How does a small helical protein hold on to a surface where aromatic rings lie among charged side chains? Rings offer greasy area to cover, but burying a nearby charge costs energy unless something replaces the water around it. That is the problem posed by this site on a DUF86 domain-containing protein from Campylobacter.

The target sequence: MSDDVKRLGDISKRINSINKICEKYGGIYEALENFEEAQPAIMMHLIVCNENIDKLMYSDEIDIKSILSQKELRGIKAIRNIAAHDYEGLDFSIIHDVVKYYLPSIKTNIDRFLVSQKEIGGSSGSNVHKVSNDTAKSKEKEK

The starting 65-residue minibinder: SVEKMKELVKKVFIEEGYDVENSPMYKFKINSIERDGNADAVIRLLEDSQKPAMRELAEKLKELQ

Modelled complex:
Amino acid sequence: MSDDVKRLGDISKRINSINKICEKYGGIYEALENFEEAQPAIMMHLIVCNENIDKLMYSDEIDIKSILSQKELRGIKAIRNIAAHDYEGLDFSIIHDVVKYYLPSIKTNIDRFLVSQKEIGGSSGSNVHKVSNDTAKSKEKEK
Amino acid sequence: SVEKMKELVKKVFIEEGYDVENSPMYKFKINSIERDGNADAVIRLLEDSQKPAMRELAEKLKELQ
Repeated sequence: MSDDVKRLGDISKRINSINKICEKYGGIYEALENFEEAQPAIMMHLIVCNENIDKLMYSDEIDIKSILSQKELRGIKAIRNIAAHDYEGLDFSIIHDVVKYYLPSIKTNIDRFLVSQKEIGGSSGSNVHKVSNDTAKSKEKEK
Repeated sequence: SVEKMKELVKKVFIEEGYDVENSPMYKFKINSIERDGNADAVIRLLEDSQKPAMRELAEKLKELQ
């Protein structure tokens, strides 16, 4: 499994964790009110997701721009300015908007790509190249 | 106006039992209204609350702008 596929999987997993945290607290607003646990957990997941997207932007293996729209990429990157910059406090409206309006489609598009790699990987693709060393089976299937 | 919107946010937060002097969510809302000159960001946040009082506050803020 490539490092890029692992990064995409980690992003999807962390978005799922954010969704579960929000569900546990009754919603995005309610989770963000919880300074002790839910808010810092959501922020950590968002920061790591942003770091993974940054690394995917410079990858030669997978073109993240073919998976996520420019709007989605701009939406998630807004977290970088809050988390990495000195600020007087968290901008809860930006965090809320990212979680509510950007993460769902980001997760859908990543998961769709990962499923397509799995379906293609059963017959082709980089993961199938490792299986392709057993190509005698493939010739039998085709003919 | 900005001052009327801030007064409404303060009033509702006090009614809901928040200690406004020590509530980061309250302070963010006040600062956001001052920064923006409107309550658009605050309204989007409040509309998503499970608390009816917060959703009602969002509607009242829309009426003030």

Every structure and binding effect described here is computed, not measured. Each mutant is made from the best binder so far, called the reference, and compared with it.

What happens when R44L and L45R swap neighbouring side chains on the binder's third helix? The mutant scores below the reference, with no reliable placement on the target. R44 originally forms a salt bridge with target D97, while L45 rests against target Y29, F92 and H96. The swap plausibly removes a useful charge and pushes another among the rings.

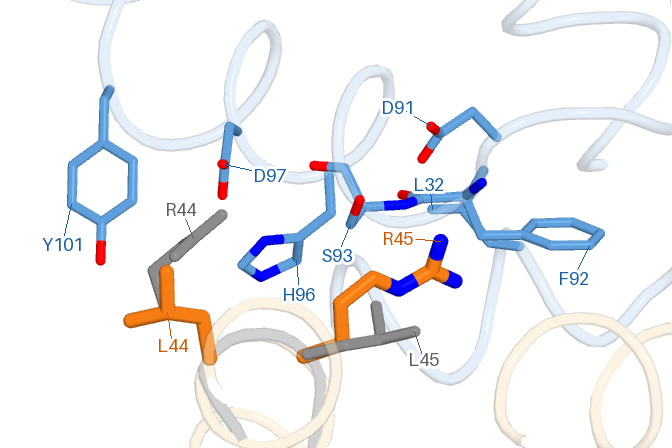
L45R and R44L overlaid on the reference pose near target F92, H96 and D97, with old side chains gray, new ones orange and target residues blue. In every panel, a dashed line is a polar contact in that particular model; the text follows the consensus of the predictions, so the two can differ.

How does the binder respond to Y18K and R44K? The predicted effect is positive, and both mutations carry forward. Y18's hydrogen bond and packing with target E33 give way to a salt bridge from K18, while K44 lets go of target D97. The new charge pair may outweigh the lost one, though neither mutation is tested alone.

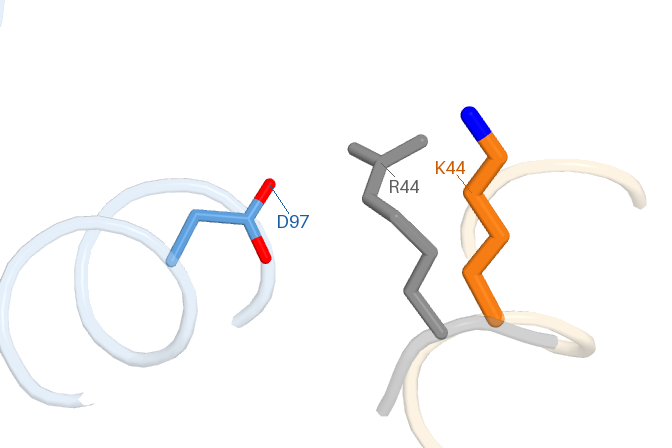
R44K beside target D97.

What about L45A with M54R? This pair scores far below the reference, and its position on the target is uncertain. Both original residues lie against target Y29, with L45 also reaching H96. Shrinking one and charging the other probably strips nonpolar cover from the tyrosine.

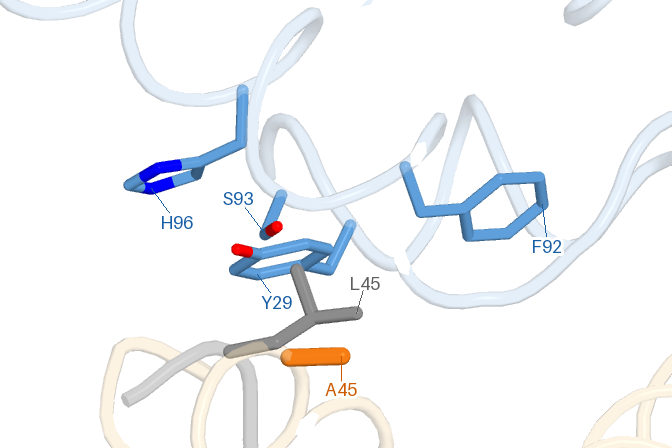
L45A with target Y29, F92, S93 and H96.

What do F28Y, K44R and Q50R do together? They are predicted to weaken binding. In the reference, F28 covers target D91, F92 and S93, Q50 hydrogen-bonds to target E30 through its backbone, and K44 has no lasting partner. The mutant has no dependable pose, so contacts cannot explain why these fairly conservative mutations lose ground.

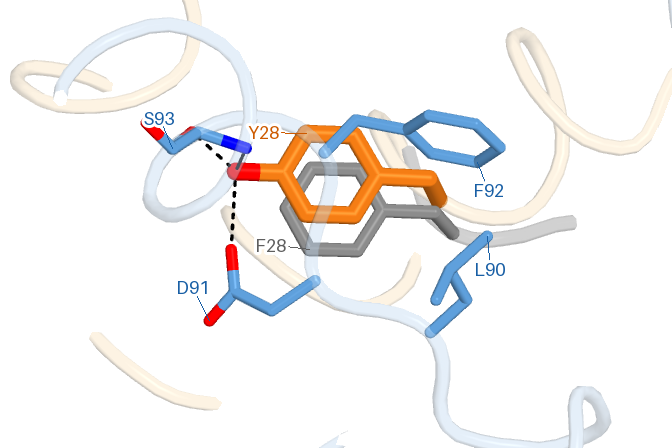
F28Y beside target L90, D91, F92 and S93.

How do M25N, F28M and S49N fare? The mutant is far inferior by the score and cannot be placed reliably. M25 spans target Y29, L32, E33 and F92, a largely nonpolar patch that a short, polar asparagine likely suits poorly. F28's ring and S49's hydrogen-bonding hydroxyl, partnered with target E30, disappear too.

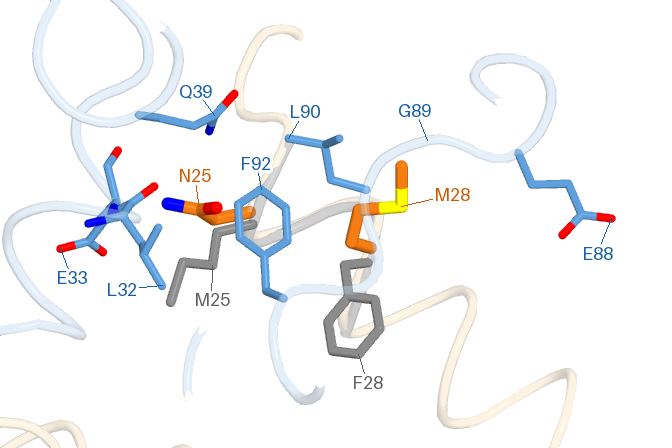
M25N and F28M overlaid on the reference pose near target L32, E33 and F92.

And F28Y paired with S49H? Predicted binding is much weaker, with no clear pose. The small S49 sits against target Y29 while bonding to E30, and a histidine ring may not fit there. The hydroxyl added at binder position 28 cannot be judged separately.

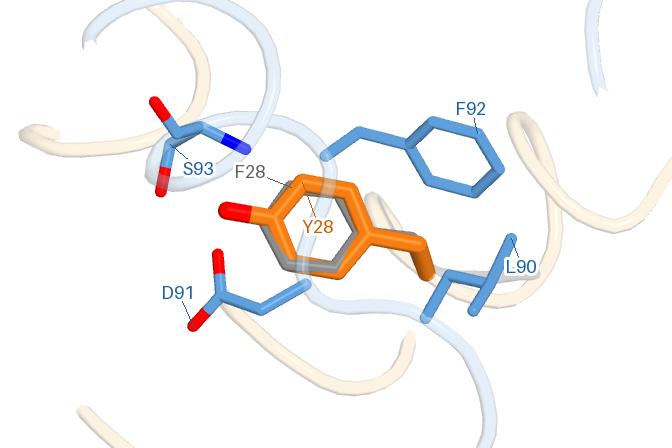
F28Y overlaid on the reference pose beside target D91, F92 and S93.

What follows from K18Y, F28P and M54L? The score falls far below the reference, and the arrangement of the complex is unresolved. The mutations remove K18's charge beside target E33, F28's ring beside target F92 and M54's flexible reach to target Y29. Proline, lacking a backbone NH, may also disturb the second helix.

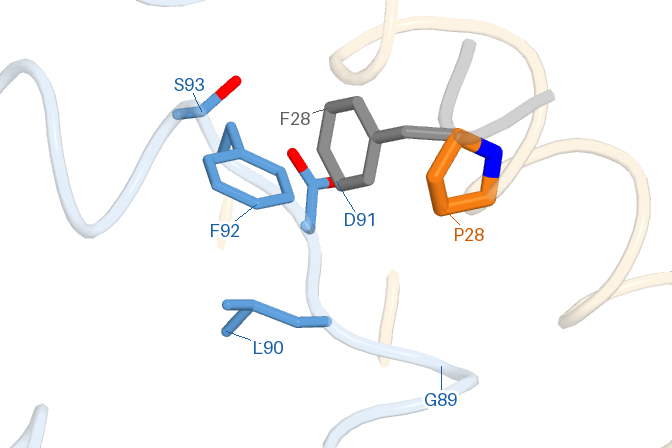
F28P near target D91, F92 and S93.

What comes of A41P, K44R and D48S? This mutant is predicted to bind more tightly and becomes the reference. R44 restores the salt bridge to target D97 and adds a backbone hydrogen bond to target H96. S48 gives up aspartate's salt bridge to target K100 but hydrogen-bonds to both H96 and K100. P41, like the alanine before it, only grazes target S93. Arginine's reach may help, but the credit belongs to the group.

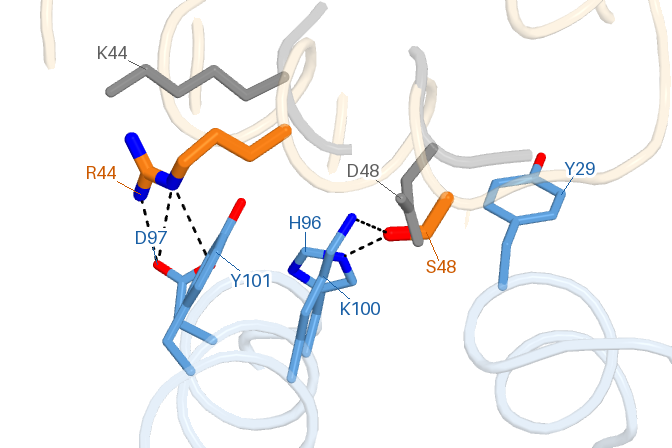
D48S and K44R with target H96, D97 and K100.

What is the effect of L45Y, L46Y and S49L? It is predicted to be strongly negative, and no trustworthy pose emerges. All three positions border target Y29, L46 only marginally at this stage. Enlarging them together probably crowds the ring, and leucine cannot make S49's side-chain hydrogen bond to target E30.

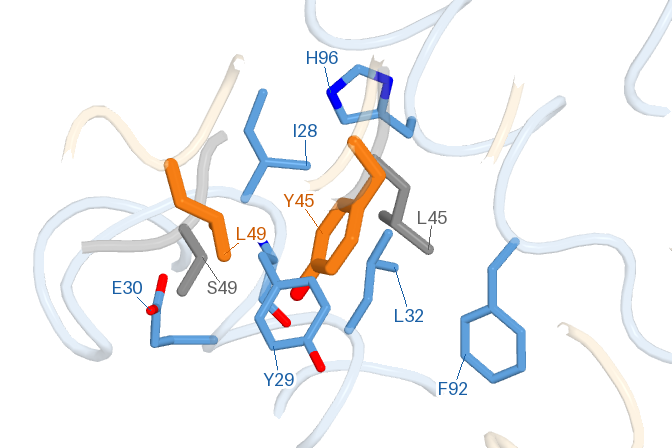
L45Y and S49L overlaid on the reference pose near target Y29, E30 and H96.

Where do R44E, L46K and S49A leave the design? They put it far below the reference, without a settled position. Glutamate would face target D97 with a like charge, lysine brings a charge near target Y29, and alanine lacks the hydroxyl that meets target E30. Any of these could contribute.

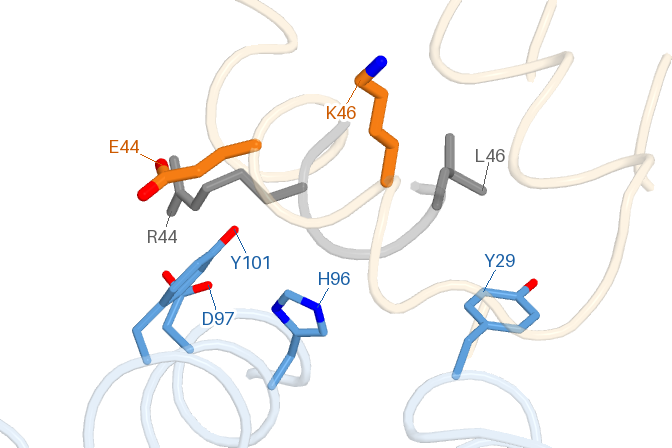
R44E and L46K overlaid on the reference pose near target Y29 and D97.

How does the combination K27R, F28Y and Q50L compare? It is inferior by the score. Y28 keeps the ring's contacts and adds hydrogen bonds to target D91 and S93. However, R27 loses lysine's faint touch on target E88, L50 drops glutamine's hydrogen bond to the target G26 backbone, and binder M25 slips off target L32. Gaining hydrogen bonds in one place does not guarantee a better score.

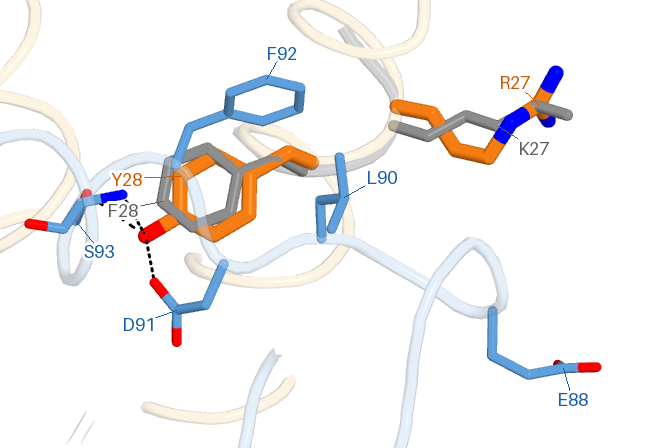
F28Y and K27R near target E88, D91 and S93.

What changes with S48G and K51V? The pair is predicted to weaken binding greatly. G48 only brushes the target, losing serine's hydrogen bonds to H96 and K100. V51 gives up the salt bridge to target E33 and just skims E30. Losing polar links on both flanks of the site is a likely explanation.

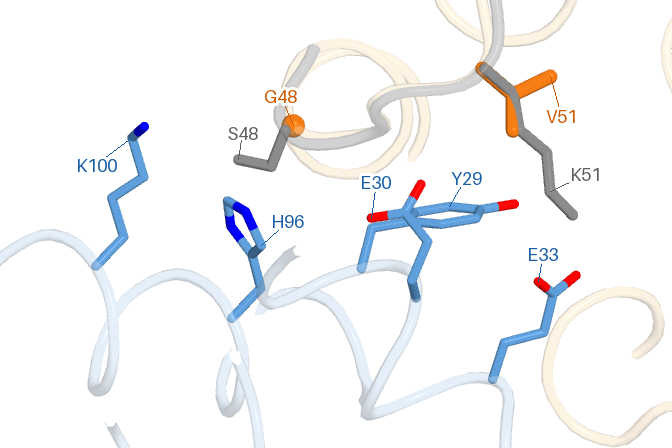
S48G and K51V with target E30, E33, H96 and K100.

What about K18R, P24D and F28L? The mutant scores far below the reference and has no reliable pose. P24 and F28 both meet target F92, so introducing an acid and removing a ring probably spoils that nonpolar contact. R18 keeps the positive charge that pairs with target E33, but its own effect is unknown.

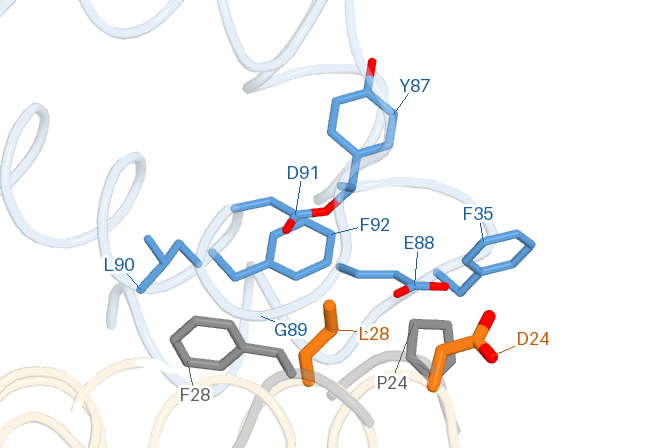
F28L and P24D near target D91 and F92.

How do F28Y, K29A and Q50R work out? They are predicted to strengthen binding, and all three enter the reference. Y28 retains the ring's packing and hydrogen-bonds to target D91 and S93. A29 gives up lysine's contacts with target Y29. R50 loses the hydrogen bond to target G26 but lies against G26 and E30, keeping its backbone bond to E30. Nearby, binder P41 gains a backbone hydrogen bond to target S93. F28Y and Q50R appeared together in an earlier, lower-scoring mutant, so their value seems to depend on the surrounding residues.

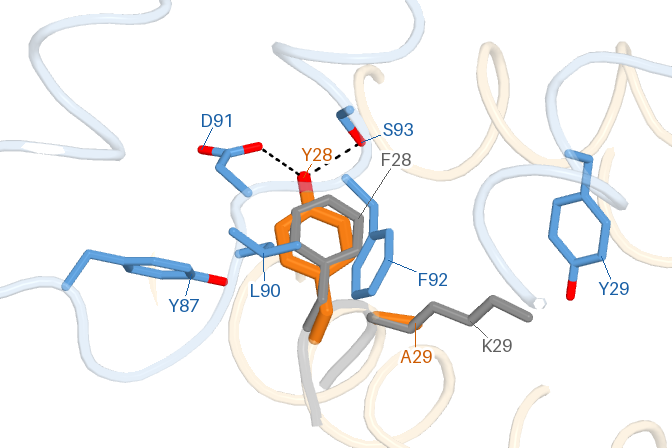
F28Y and K29A with target Y29, D91, F92 and S93.

What if Y28F and R50Q reverse two of those mutations? The mutant is predicted to bind more weakly. F28 keeps the packing but loses the hydrogen bonds to target D91 and S93, while Q50 no longer rests against target E30. Binder S48 also trades its bonds to target H96 and K100 for one to the target Y29 backbone. With A29 present, Y28 and R50 are favored as a pair, though their shares remain unknown.

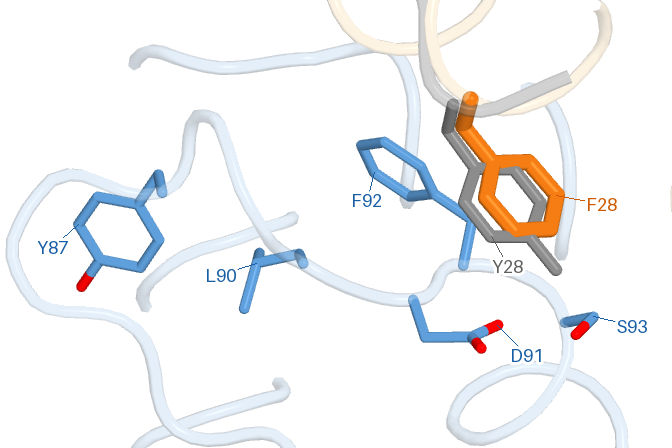
Y28F beside target D91, F92 and S93.

What do R44Y, L46K and S48P bring? The predicted effect is strongly negative, with the binder's placement in doubt. Tyrosine cannot form R44's salt bridge to target D97, and lysine replaces a nonpolar neighbour of target Y29. Proline removes the hydroxyl that serves target H96 and K100 and may distort the helix.

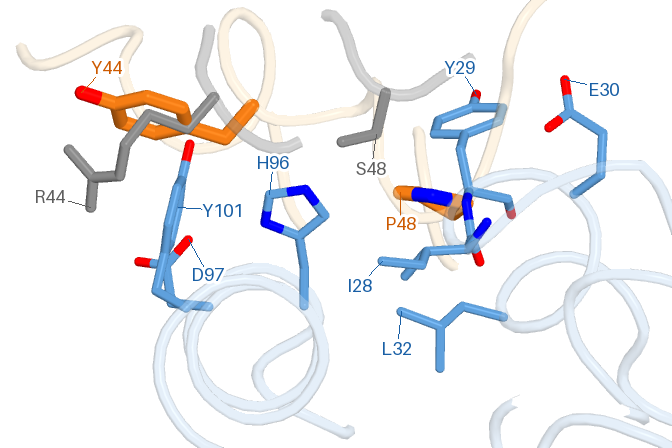
S48P and R44Y overlaid on the reference pose near target H96 and D97.

How do K18H, L46A and S49I perform? This mutant is far inferior by the score, and its pose is uncertain. Mostly neutral histidine is probably a poorer partner for target E33, alanine offers target Y29 less surface, and isoleucine puts branched bulk where serine bonds to target E30.

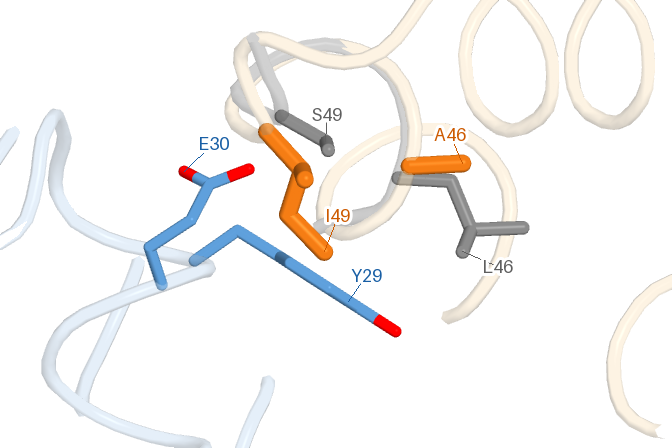
S49I and L46A overlaid on the reference pose near target Y29 and E30.

The best design overall carries Y18K, F28Y, K29A, A41P, D48S and Q50R, with position 44 back at arginine. It scores far above the start, and its interface is predicted with confidence.

Its sequence: SVEKMKELVKKVFIEEGKDVENSPMYKYAINSIERDGNADPVIRLLESSRKPAMRELAEKLKELQ

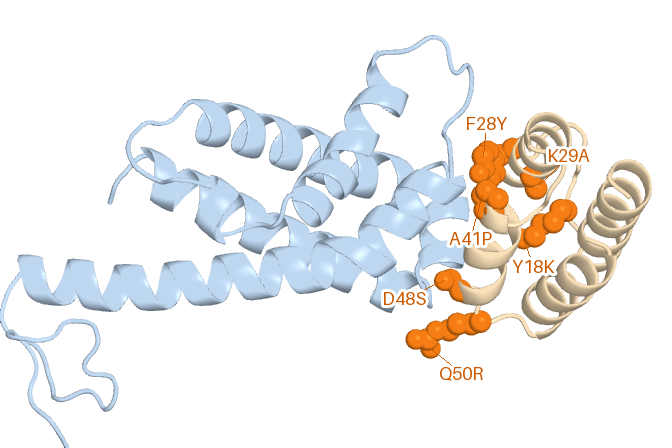
The final complex, with the target pale blue, the binder pale orange and side chains that differ from the start as orange spheres.

For this target, the predictions favor nonpolar cover over Y29 and F92, supplied by binder P24, M25, L45, L46 and M54. They favor a ring at binder position 28, with tyrosine also reaching target D91 and S93 in the final setting. Around that core, binder K18 and R44 offer positive charges to target E33 and D97, and R50 lies along target G26 and E30. Small hydroxyl side chains suit the remaining polar spots, with binder S48 meeting target H96 and K100, and S49 meeting target E30.

The predictions disfavor mutants that put charges into the nonpolar core, remove the ring at binder position 28, replace S49, or strip out S48 and K51 together. Because every mutant combines several mutations, these are preferences for combinations, and the role of each single residue remains an inference.